Designing an antibody against an ArnR1-like winged helix-turn-helix domain

How does an antibody grip a surface rich in lysine and arginine? These side chains offer positive charge at their tips and greasy carbon along their stems, while the glycines nearby offer little but backbone. That is the problem posed by this site on an ArnR1-like winged helix-turn-helix domain-containing protein from a Thermoprotei archaeon. All structures and outcomes here are computed, with each effect judged by comparing predicted interfaces rather than by measurement.

The target sequence: MKKRSAYDIYADVLKVVKALGYASITKISYGAELPVDRAKKAVNVLLRAGLLEKRVKGGRVFYTVTGRGLEYLEIYFKLKEYLKNVEKSTSNQY

The starting antibody Fv: VH: QVQLVQSGAEVKKPGASVKVSCKASGYTFTNSFIHWVRQAPGQGLEWMGETAPGGYPPTYNEKFKGKATMTRDTSTSTAYMELSSLRSEDTAVYYCTIESSDRPGMTYWGQGTLVTVSS VL: DIVMTQTPLSLSVTPGQPASISCRSSQSLLHDDGYNYLEWYLQKPGQSPKLLIYKASNRASGVPDRFSGSGSGTGFTLKISRVEAEDVGVYYCFQTLKYPYTFGGGTKLEIK

A model of the two together, with the target as the first chain:
Amino acid sequence: MKKRSAYDIYADVLKVVKALGYASITKISYGAELPVDRAKKAVNVLLRAGLLEKRVKGGRVFYTVTGRGLEYLEIYFKLKEYLKNVEKSTSNQY
Amino acid sequence: QVQLVQSGAEVKKPGASVKVSCKASGYTFTNSFIHWVRQAPGQGLEWMGETAPGGYPPTYNEKFKGKATMTRDTSTSTAYMELSSLRSEDTAVYYCTIESSDRPGMTYWGQGTLVTVSS
Amino acid sequence: DIVMTQTPLSLSVTPGQPASISCRSSQSLLHDDGYNYLEWYLQKPGQSPKLLIYKASNRASGVPDRFSGSGSGTGFTLKISRVEAEDVGVYYCFQTLKYPYTFGGGTKLEIK
Repeated sequence: MKKRSAYDIYADVLKVVKALGYASITKISYGAELPVDRAKKAVNVLLRAGLLEKRVKGGRVFYTVTGRGLEYLEIYFKLKEYLKNVEKSTSNQY
Repeated sequence: QVQLVQSGAEVKKPGASVKVSCKASGYTFTNSFIHWVRQAPGQGLEWMGETAPGGYPPTYNEKFKGKATMTRDTSTSTAYMELSSLRSEDTAVYYCTIESSDRPGMTYWGQGTLVTVSS
Repeated sequence: DIVMTQTPLSLSVTPGQPASISCRSSQSLLHDDGYNYLEWYLQKPGQSPKLLIYKASNRASGVPDRFSGSGSGTGFTLKISRVEAEDVGVYYCFQTLKYPYTFGGGTKLEIK
């Protein structure tokens, strides 16, 4: 029941696309647990930011992760790691 | 580094079949399209078809439907193309090539396999 | 099928001089995403083809900046600003917008 931040959603999308290599919007929607309209919006943000790249294959549309997209994932996981111990300490103060 | 090594040259009689192999080293192609391209002697390049990753169906150029069968074995990183009912006009160099997810276009090419069909 | 027509069929160029190769497609290669799905390949004598340009104007990794691609819709151009001896071979345009994917007939570049 914890809602994902936008940055969490972008990481989830990037992880799905990285794992698939070539990902359709339908596979992104399923793998990132997003309704299709929300997956399209997230993908559009990531395309504009240069974290995803569109590939057209015989009229079918796929997405791939760019080098900048892989860098986002590295930064994202490092950030989550640094804050994990702080969150742990805060929760224990109840 | 990525290398694609194809099986050696073949000489076949009309009506026979041939199976060309293409083994990747330094690369896992499970998430890539694998294309086959032919070049008849003294002629240009012709796209024959592709195998797709991830459960997507392969696509053949209609000219080669029924002639060519393209498969892959991801456990051995090897792609195959079988040509059936060979005729003299099937004499050509056959290339395998990979369109990887991390690089646009057909970036990794095998050395080519000459298939000669003669009576 | 999309027919790809290259001109000239061959050209001879003095080393250090520019070269220009044209490719025309029978249908527009412009997708509604704003990109043209046109690639350029070089096949040097005795070698496999190598990718030079993708999406009409983007150089592939490791391709010298003397190579450039331009054009949109049905007309495309590959330019070499200063031809070198290693540039000899046959150049092909290639479309990936619609199946079957199709090559142009090729343009042979020779050194004078």

Numbering runs sequentially along each chain. Antibody residues carry VH or VL, and all others belong to the target. Each variant is compared with the parent sequence, the best design up to that point.

What happens when VH Y56R and VL Y101R replace two tyrosines with arginines? VH Y56, in CDR-H2, hydrogen-bonds to S24 and rests against K27 and F62, while VL Y101, in CDR-L3, bonds to K57 and the G58 backbone. Predicted affinity is lower, and no reliable binding pose emerges. Extra positive charge near K57 may be unwelcome, but the pair cannot tell us which mutation is responsible.

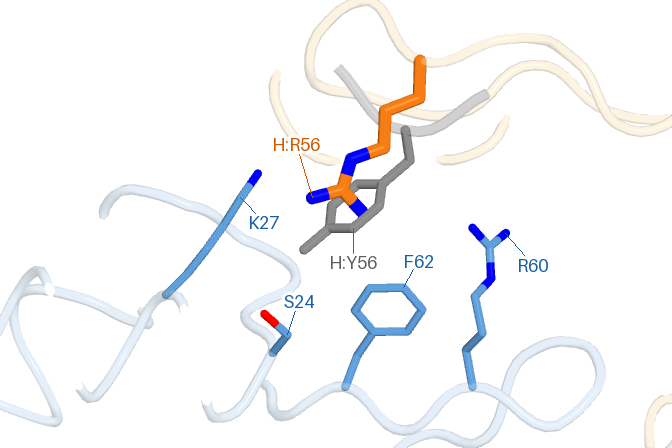
VH Y56R overlaid on the parent's pose near S24, K27, R60 and F62, with the old side chain gray, the new one orange and target residues blue. Throughout, dashed lines are the polar contacts of just the one model drawn; some don't hold up in repeat predictions, and the text doesn't count them.

Would acids suit this basic surface, as in VL Y37D with VL K55D? The CDR-L1 tyrosine lies against V56, and the CDR-L2 lysine only grazes K54. The modelled interface deteriorates, leaving the antibody's placement uncertain. Aspartate is a poor substitute for a ring covering valine, and the second acid might repel E53.

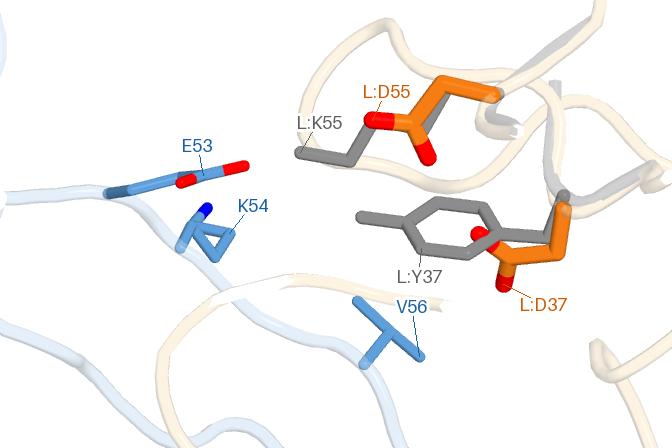
VL Y37D and VL K55D overlaid on the parent's pose near E53, K54 and V56.

What about VH N31Y with VL K98Q? The asparagine, in CDR-H1, sits against G21, and the lysine, in CDR-L3, just reaches G58. Predicted affinity is essentially unchanged, so the parent stays. The tyrosine still meets G21 and the glutamine only brushes G58 and G59, suggesting that neither finds much new to hold.

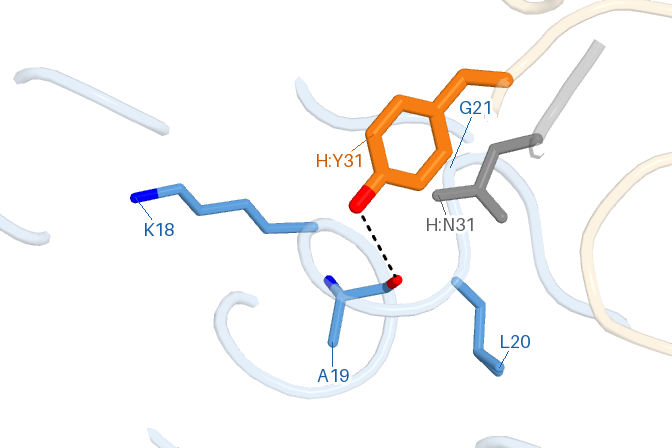
VH N31Y beside K18, A19, L20 and G21.

Can VH F33Q and VL Y99H stand in for two large rings? VH F33, in CDR-H1, contacts Y22 and K57, while VL Y99, in CDR-L3, lies along K57 and G58 and hydrogen-bonds to R60. This variant has lower predicted affinity and no dependable pose. Both replacements are smaller and more polar, so they probably shelter the stem of K57 less well.

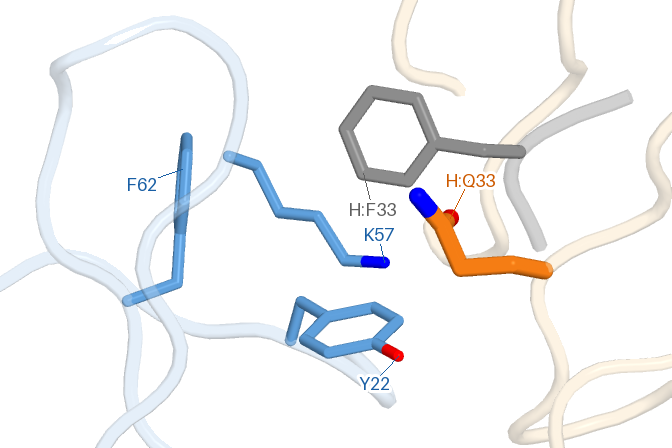
VH F33Q with Y22, K57 and F62.

How does VH G54K fare, adding a lysine to CDR-H2 where glycine scarcely reaches K27? The modelled interface improves, and this variant becomes the parent. The lysine makes no lasting target contact, but VH Y56 gains a hydrogen bond to the Y22 backbone. The benefit may be indirect, through the shape of the loop.

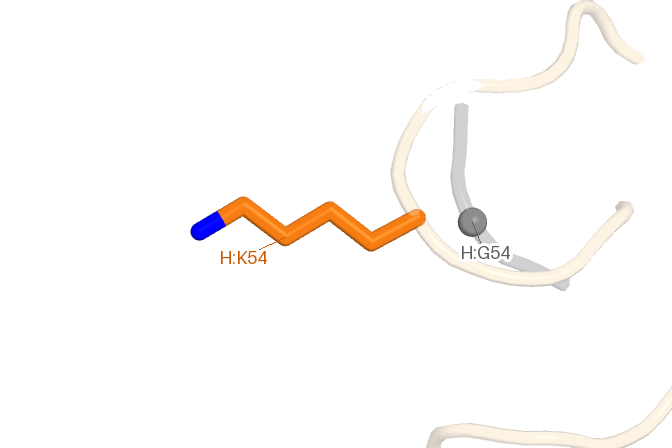
VH G54K, with no target residue close enough to be drawn.

What follows from pairing VH F33Q with VH S100I? The phenylalanine now touches Y22, K57 and F62, and the CDR-H3 serine bonds to Y22 through its own backbone. Predicted affinity is lower. Glutamine keeps Y22 and K57 but loses F62, isoleucine makes only glancing contact with Y22, and the salt bridge from VH E50 to K57 disappears. Either mutation could be disturbing the fit around K57.

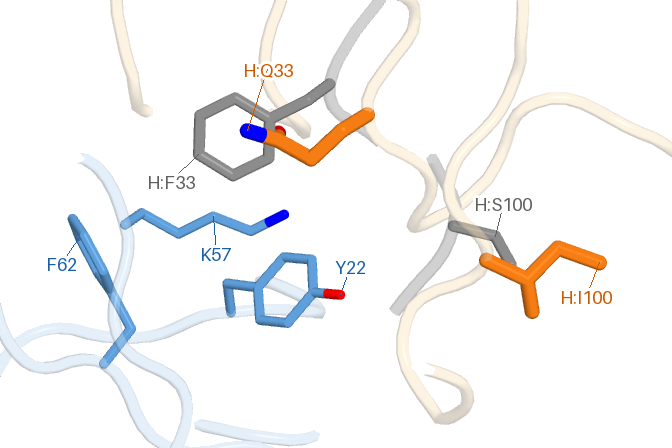
VH F33Q and VH S100I near Y22, K57 and F62.

Does VH A52S matter, given that this CDR-H2 alanine has no consistent target contact? It does, and the modelled interface deteriorates. Serine makes no steady contact either. VH E99 gains a salt bridge to R55, but links to L20, E53 and G58 vanish elsewhere. The hydroxyl may shift the loop, though local contacts do not explain the result.

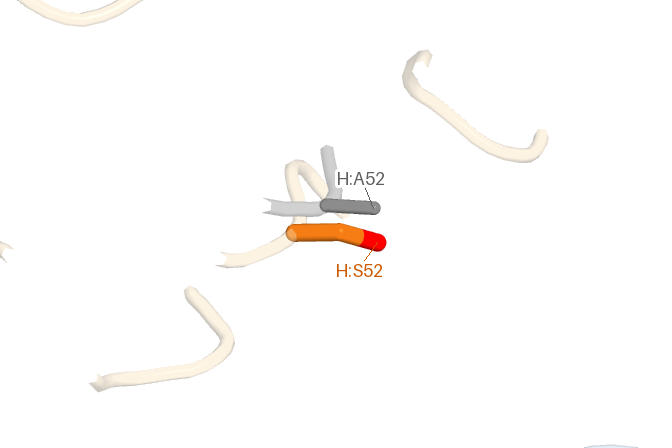
VH A52S, with no target residue within drawing range.

What does VH Y56R do alone? The tyrosine currently hydrogen-bonds to S24 and the Y22 backbone and leans on Y22, K27 and F62. Predicted affinity is higher, and the mutation is carried forward. Arginine lies against L20 and Y22 and bonds to the backbone of both, while VH A52 and VH P53 settle onto Y22. Its long reach and hydrogen-bond donors seem well suited to backbone carbonyls, even on a basic target.

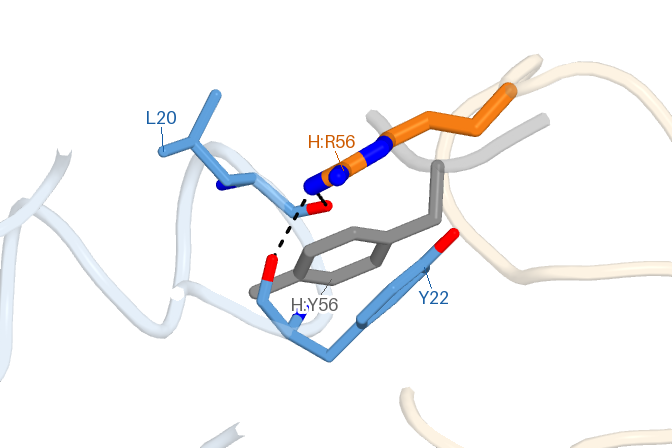
VH Y56R with L20 and Y22, the old antibody overlaid on the new pose.

Is there room for VL L97F? This CDR-L3 leucine forms a backbone-to-backbone hydrogen bond with G59. The modelled interface deteriorates sharply, and no trustworthy pose remains. Phenylalanine has the same backbone atoms, so its bulk presumably disturbs the loop's close approach to the target.

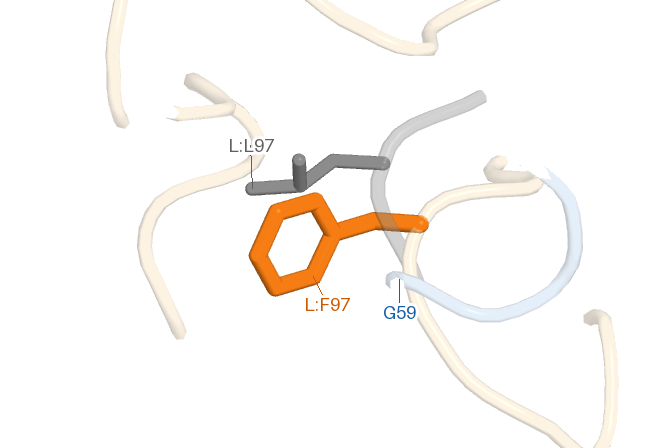
VL L97F beside G59.

And what does VL Y101R do alone, replacing the tyrosine that bonds to the G58 backbone? Predicted affinity is much lower, with no clear docking position. Arginine may bring positive charge too close to K57 while removing a well-placed ring. This mutation could account for the earlier result with two arginines, although the parent has since changed.

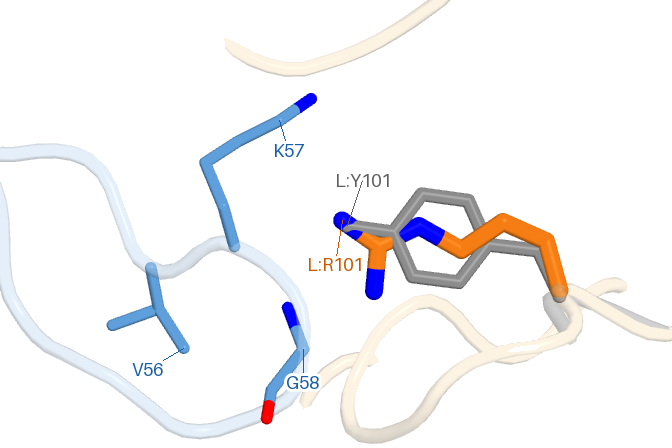
VL Y101R overlaid on the parent's pose near V56, K57 and G58.

Do the hydrophobic mutations VH P53I and VL D33V suit their surroundings? The CDR-H2 proline rests on G21 and Y22, and the CDR-L1 aspartate forms a salt bridge with K54. The modelled interface deteriorates. Valine touches K54 and V56 but cannot pair charges, isoleucine has no stable contact, and VH A52 leaves Y22. Both the lost salt bridge and the loosened loop are plausible causes.

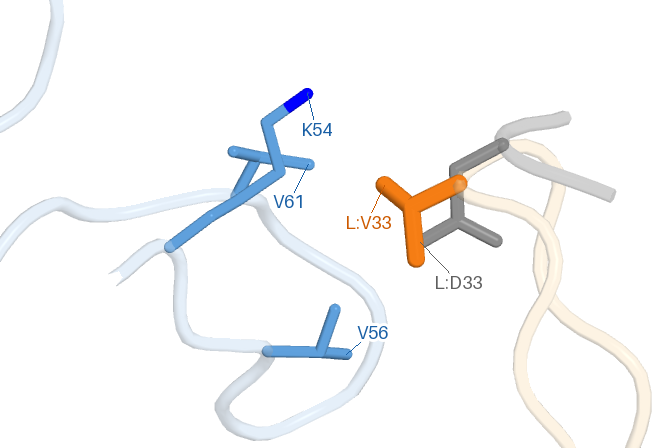
VL D33V with K54, V56 and V61.

How about adding one carbon each to two CDR-H3 residues, through VH S101T and VH D102E? The serine bonds to R55 through its own backbone and also to the V65 backbone, while the aspartate contacts T66 and bonds to the G67 backbone. Predicted affinity is lower. Threonine keeps R55 and meets T64, but the V65 and G67 bonds go, and glutamate merely skims the surface. Precise side-chain size probably matters here.

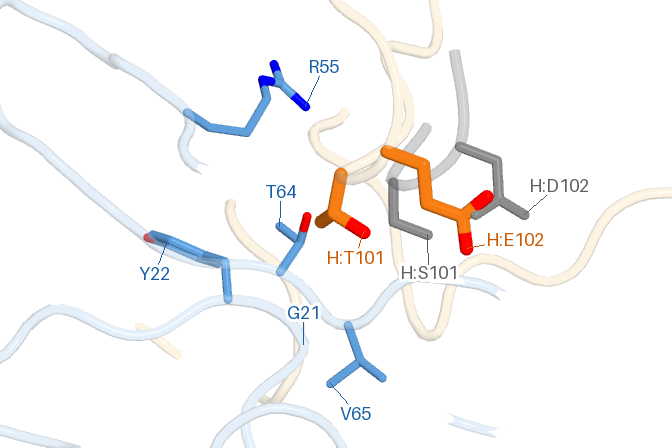
VH S101T and VH D102E near G21, Y22, R55, T64 and V65, the old antibody overlaid on the new pose.

What if VH N31Y returns, this time with VH P57Q? The asparagine now lies at the fringe of K18, G21 and V65, and the CDR-H2 proline has no regular target contact. The modelled interface improves, and both mutations join the parent. Tyrosine nestles against K18, V65 and L70, while glutamine stays clear of the target. The ring may now reach a hydrophobic patch it missed before, but a contribution from VH P57Q cannot be excluded.

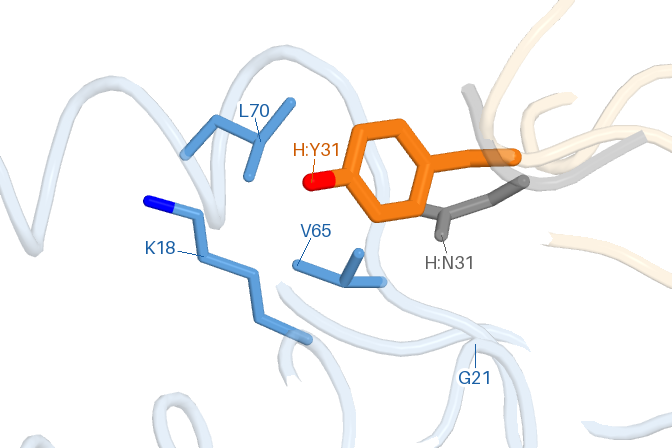
VH N31Y with K18, G21, V65 and L70.

What comes of removing two charges with VH R56L and VL D33N? The arginine lies on Y22 and bonds to the L20 and Y22 backbone, and the aspartate pairs with K54. Predicted affinity is far lower, and the pose becomes unreliable. Leucine's side chain cannot donate hydrogen bonds and asparagine cannot form a salt bridge, so either loss, or both, may be responsible.

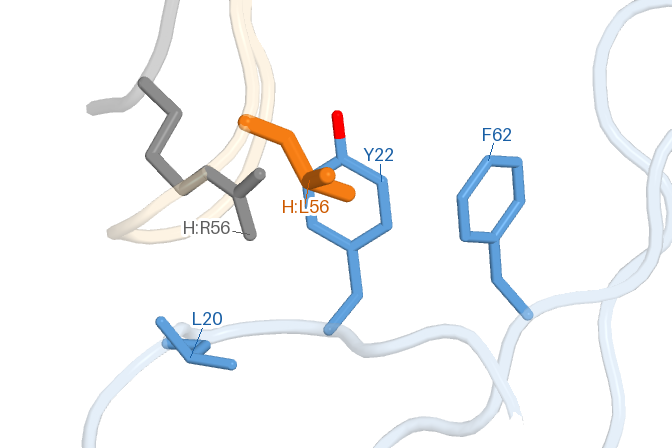
VH R56L overlaid on the parent's pose near L20, Y22 and F62.

How do VH S101D and VL Y35N compare with the parent? The serine still bonds to R55 and the V65 backbone, while the CDR-L1 tyrosine holds no steady contact. Predicted affinity is higher, and both mutations are kept. Aspartate retains the backbone bond to R55 and takes over the T66 and G67 contacts from VH D102, while asparagine only brushes K54. A short acid may suit the backbone NH at G67, where a helix begins, though the two mutations are not tested separately.

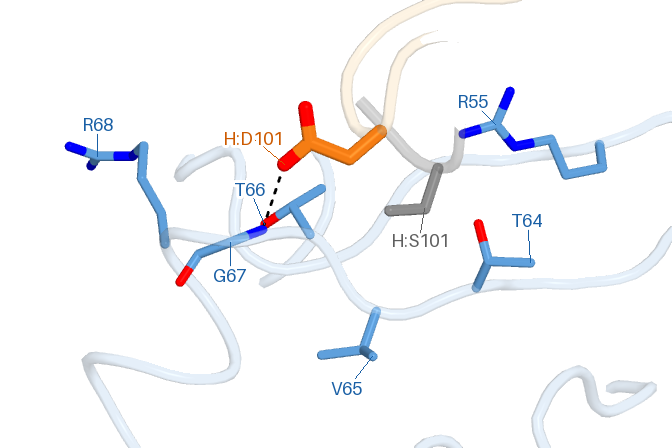
VH S101D with R55, T64, V65, T66, G67 and R68.

Does a larger side chain make a difference in VL A60F, where the CDR-L2 alanine has no persistent target contact? The modelled interface stays about level, and the parent is retained. Phenylalanine finds no partner either, probably because the position is too distant.

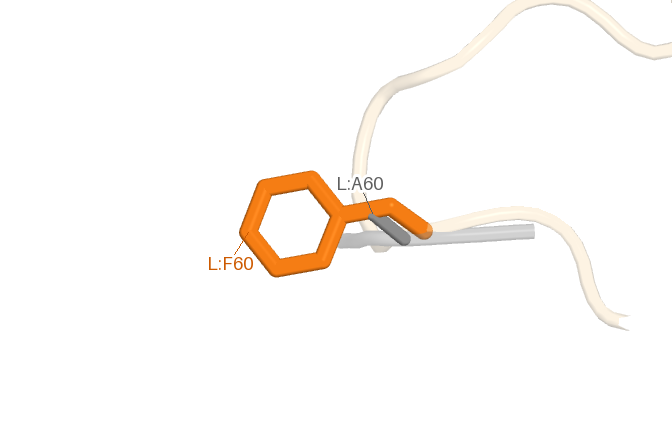
VL A60F, with no target residue near enough to be shown.

What results from VH Y27Q with VH P104H? The CDR-H1 tyrosine makes no sustained target contact, and the CDR-H3 proline lightly touches E53 and R55. The modelled interface deteriorates. Histidine bonds to E53 and the K54 backbone, but VH D101 loses its backbone bond to R55, and glutamine gains no contact. Proline's rigidity may have been holding CDR-H3 in shape, or the tyrosine may have supported CDR-H1.

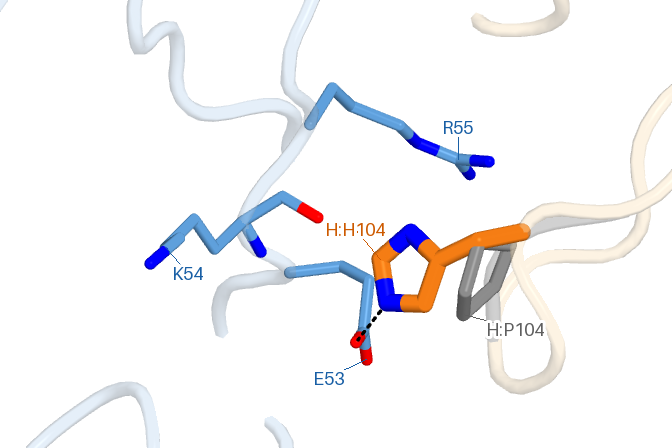
VH P104H beside E53, K54 and R55.

The best design overall carries VH N31Y, VH G54K, VH Y56R, VH P57Q, VH S101D and VL Y35N. Its predicted affinity is much higher than the starting antibody's, and its interface is modelled with confidence.

The final sequence: VH: QVQLVQSGAEVKKPGASVKVSCKASGYTFTYSFIHWVRQAPGQGLEWMGETAPKGRQPTYNEKFKGKATMTRDTSTSTAYMELSSLRSEDTAVYYCTIESDDRPGMTYWGQGTLVTVSS VL: DIVMTQTPLSLSVTPGQPASISCRSSQSLLHDDGNNYLEWYLQKPGQSPKLLIYKASNRASGVPDRFSGSGSGTGFTLKISRVEAEDVGVYYCFQTLKYPYTFGGGTKLEIK

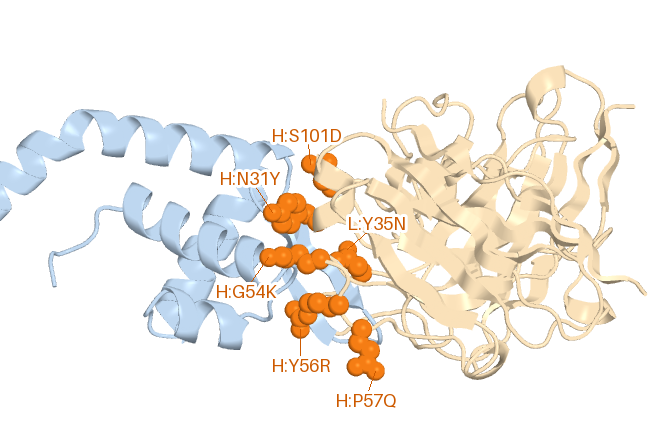
The whole final complex, with the target pale blue, the antibody pale orange and side chains that differ from the start as orange spheres.

So what does this target want? Around K57, the predictions favor both acids and rings: VH E50 and VH E99 pair with its charge, while VH F33 and VL Y99 cover its stem. R55 also pairs with VH E99 and bonds to the CDR-H3 backbone, and K54 is matched by an acid at VL D33. The hydrophobic surfaces suit rings, with VL Y37 on V56 and VH Y31 on K18, V65 and L70.

Exposed backbone is the other theme. The predictions favor VH R56 at L20 and Y22, with compact VH A52 and VH P53 alongside and VH K54 now reaching the A19 backbone. They also favor a short acid near G67, VL Y101 at G58 and VL L97 at G59. They argue against arginine in place of VL Y101 and extra bulk at VL L97. Less certainly, because these mutations came in pairs, they discourage making the contact rings polar, neutralizing VL D33, or replacing VH P53 and VH P104.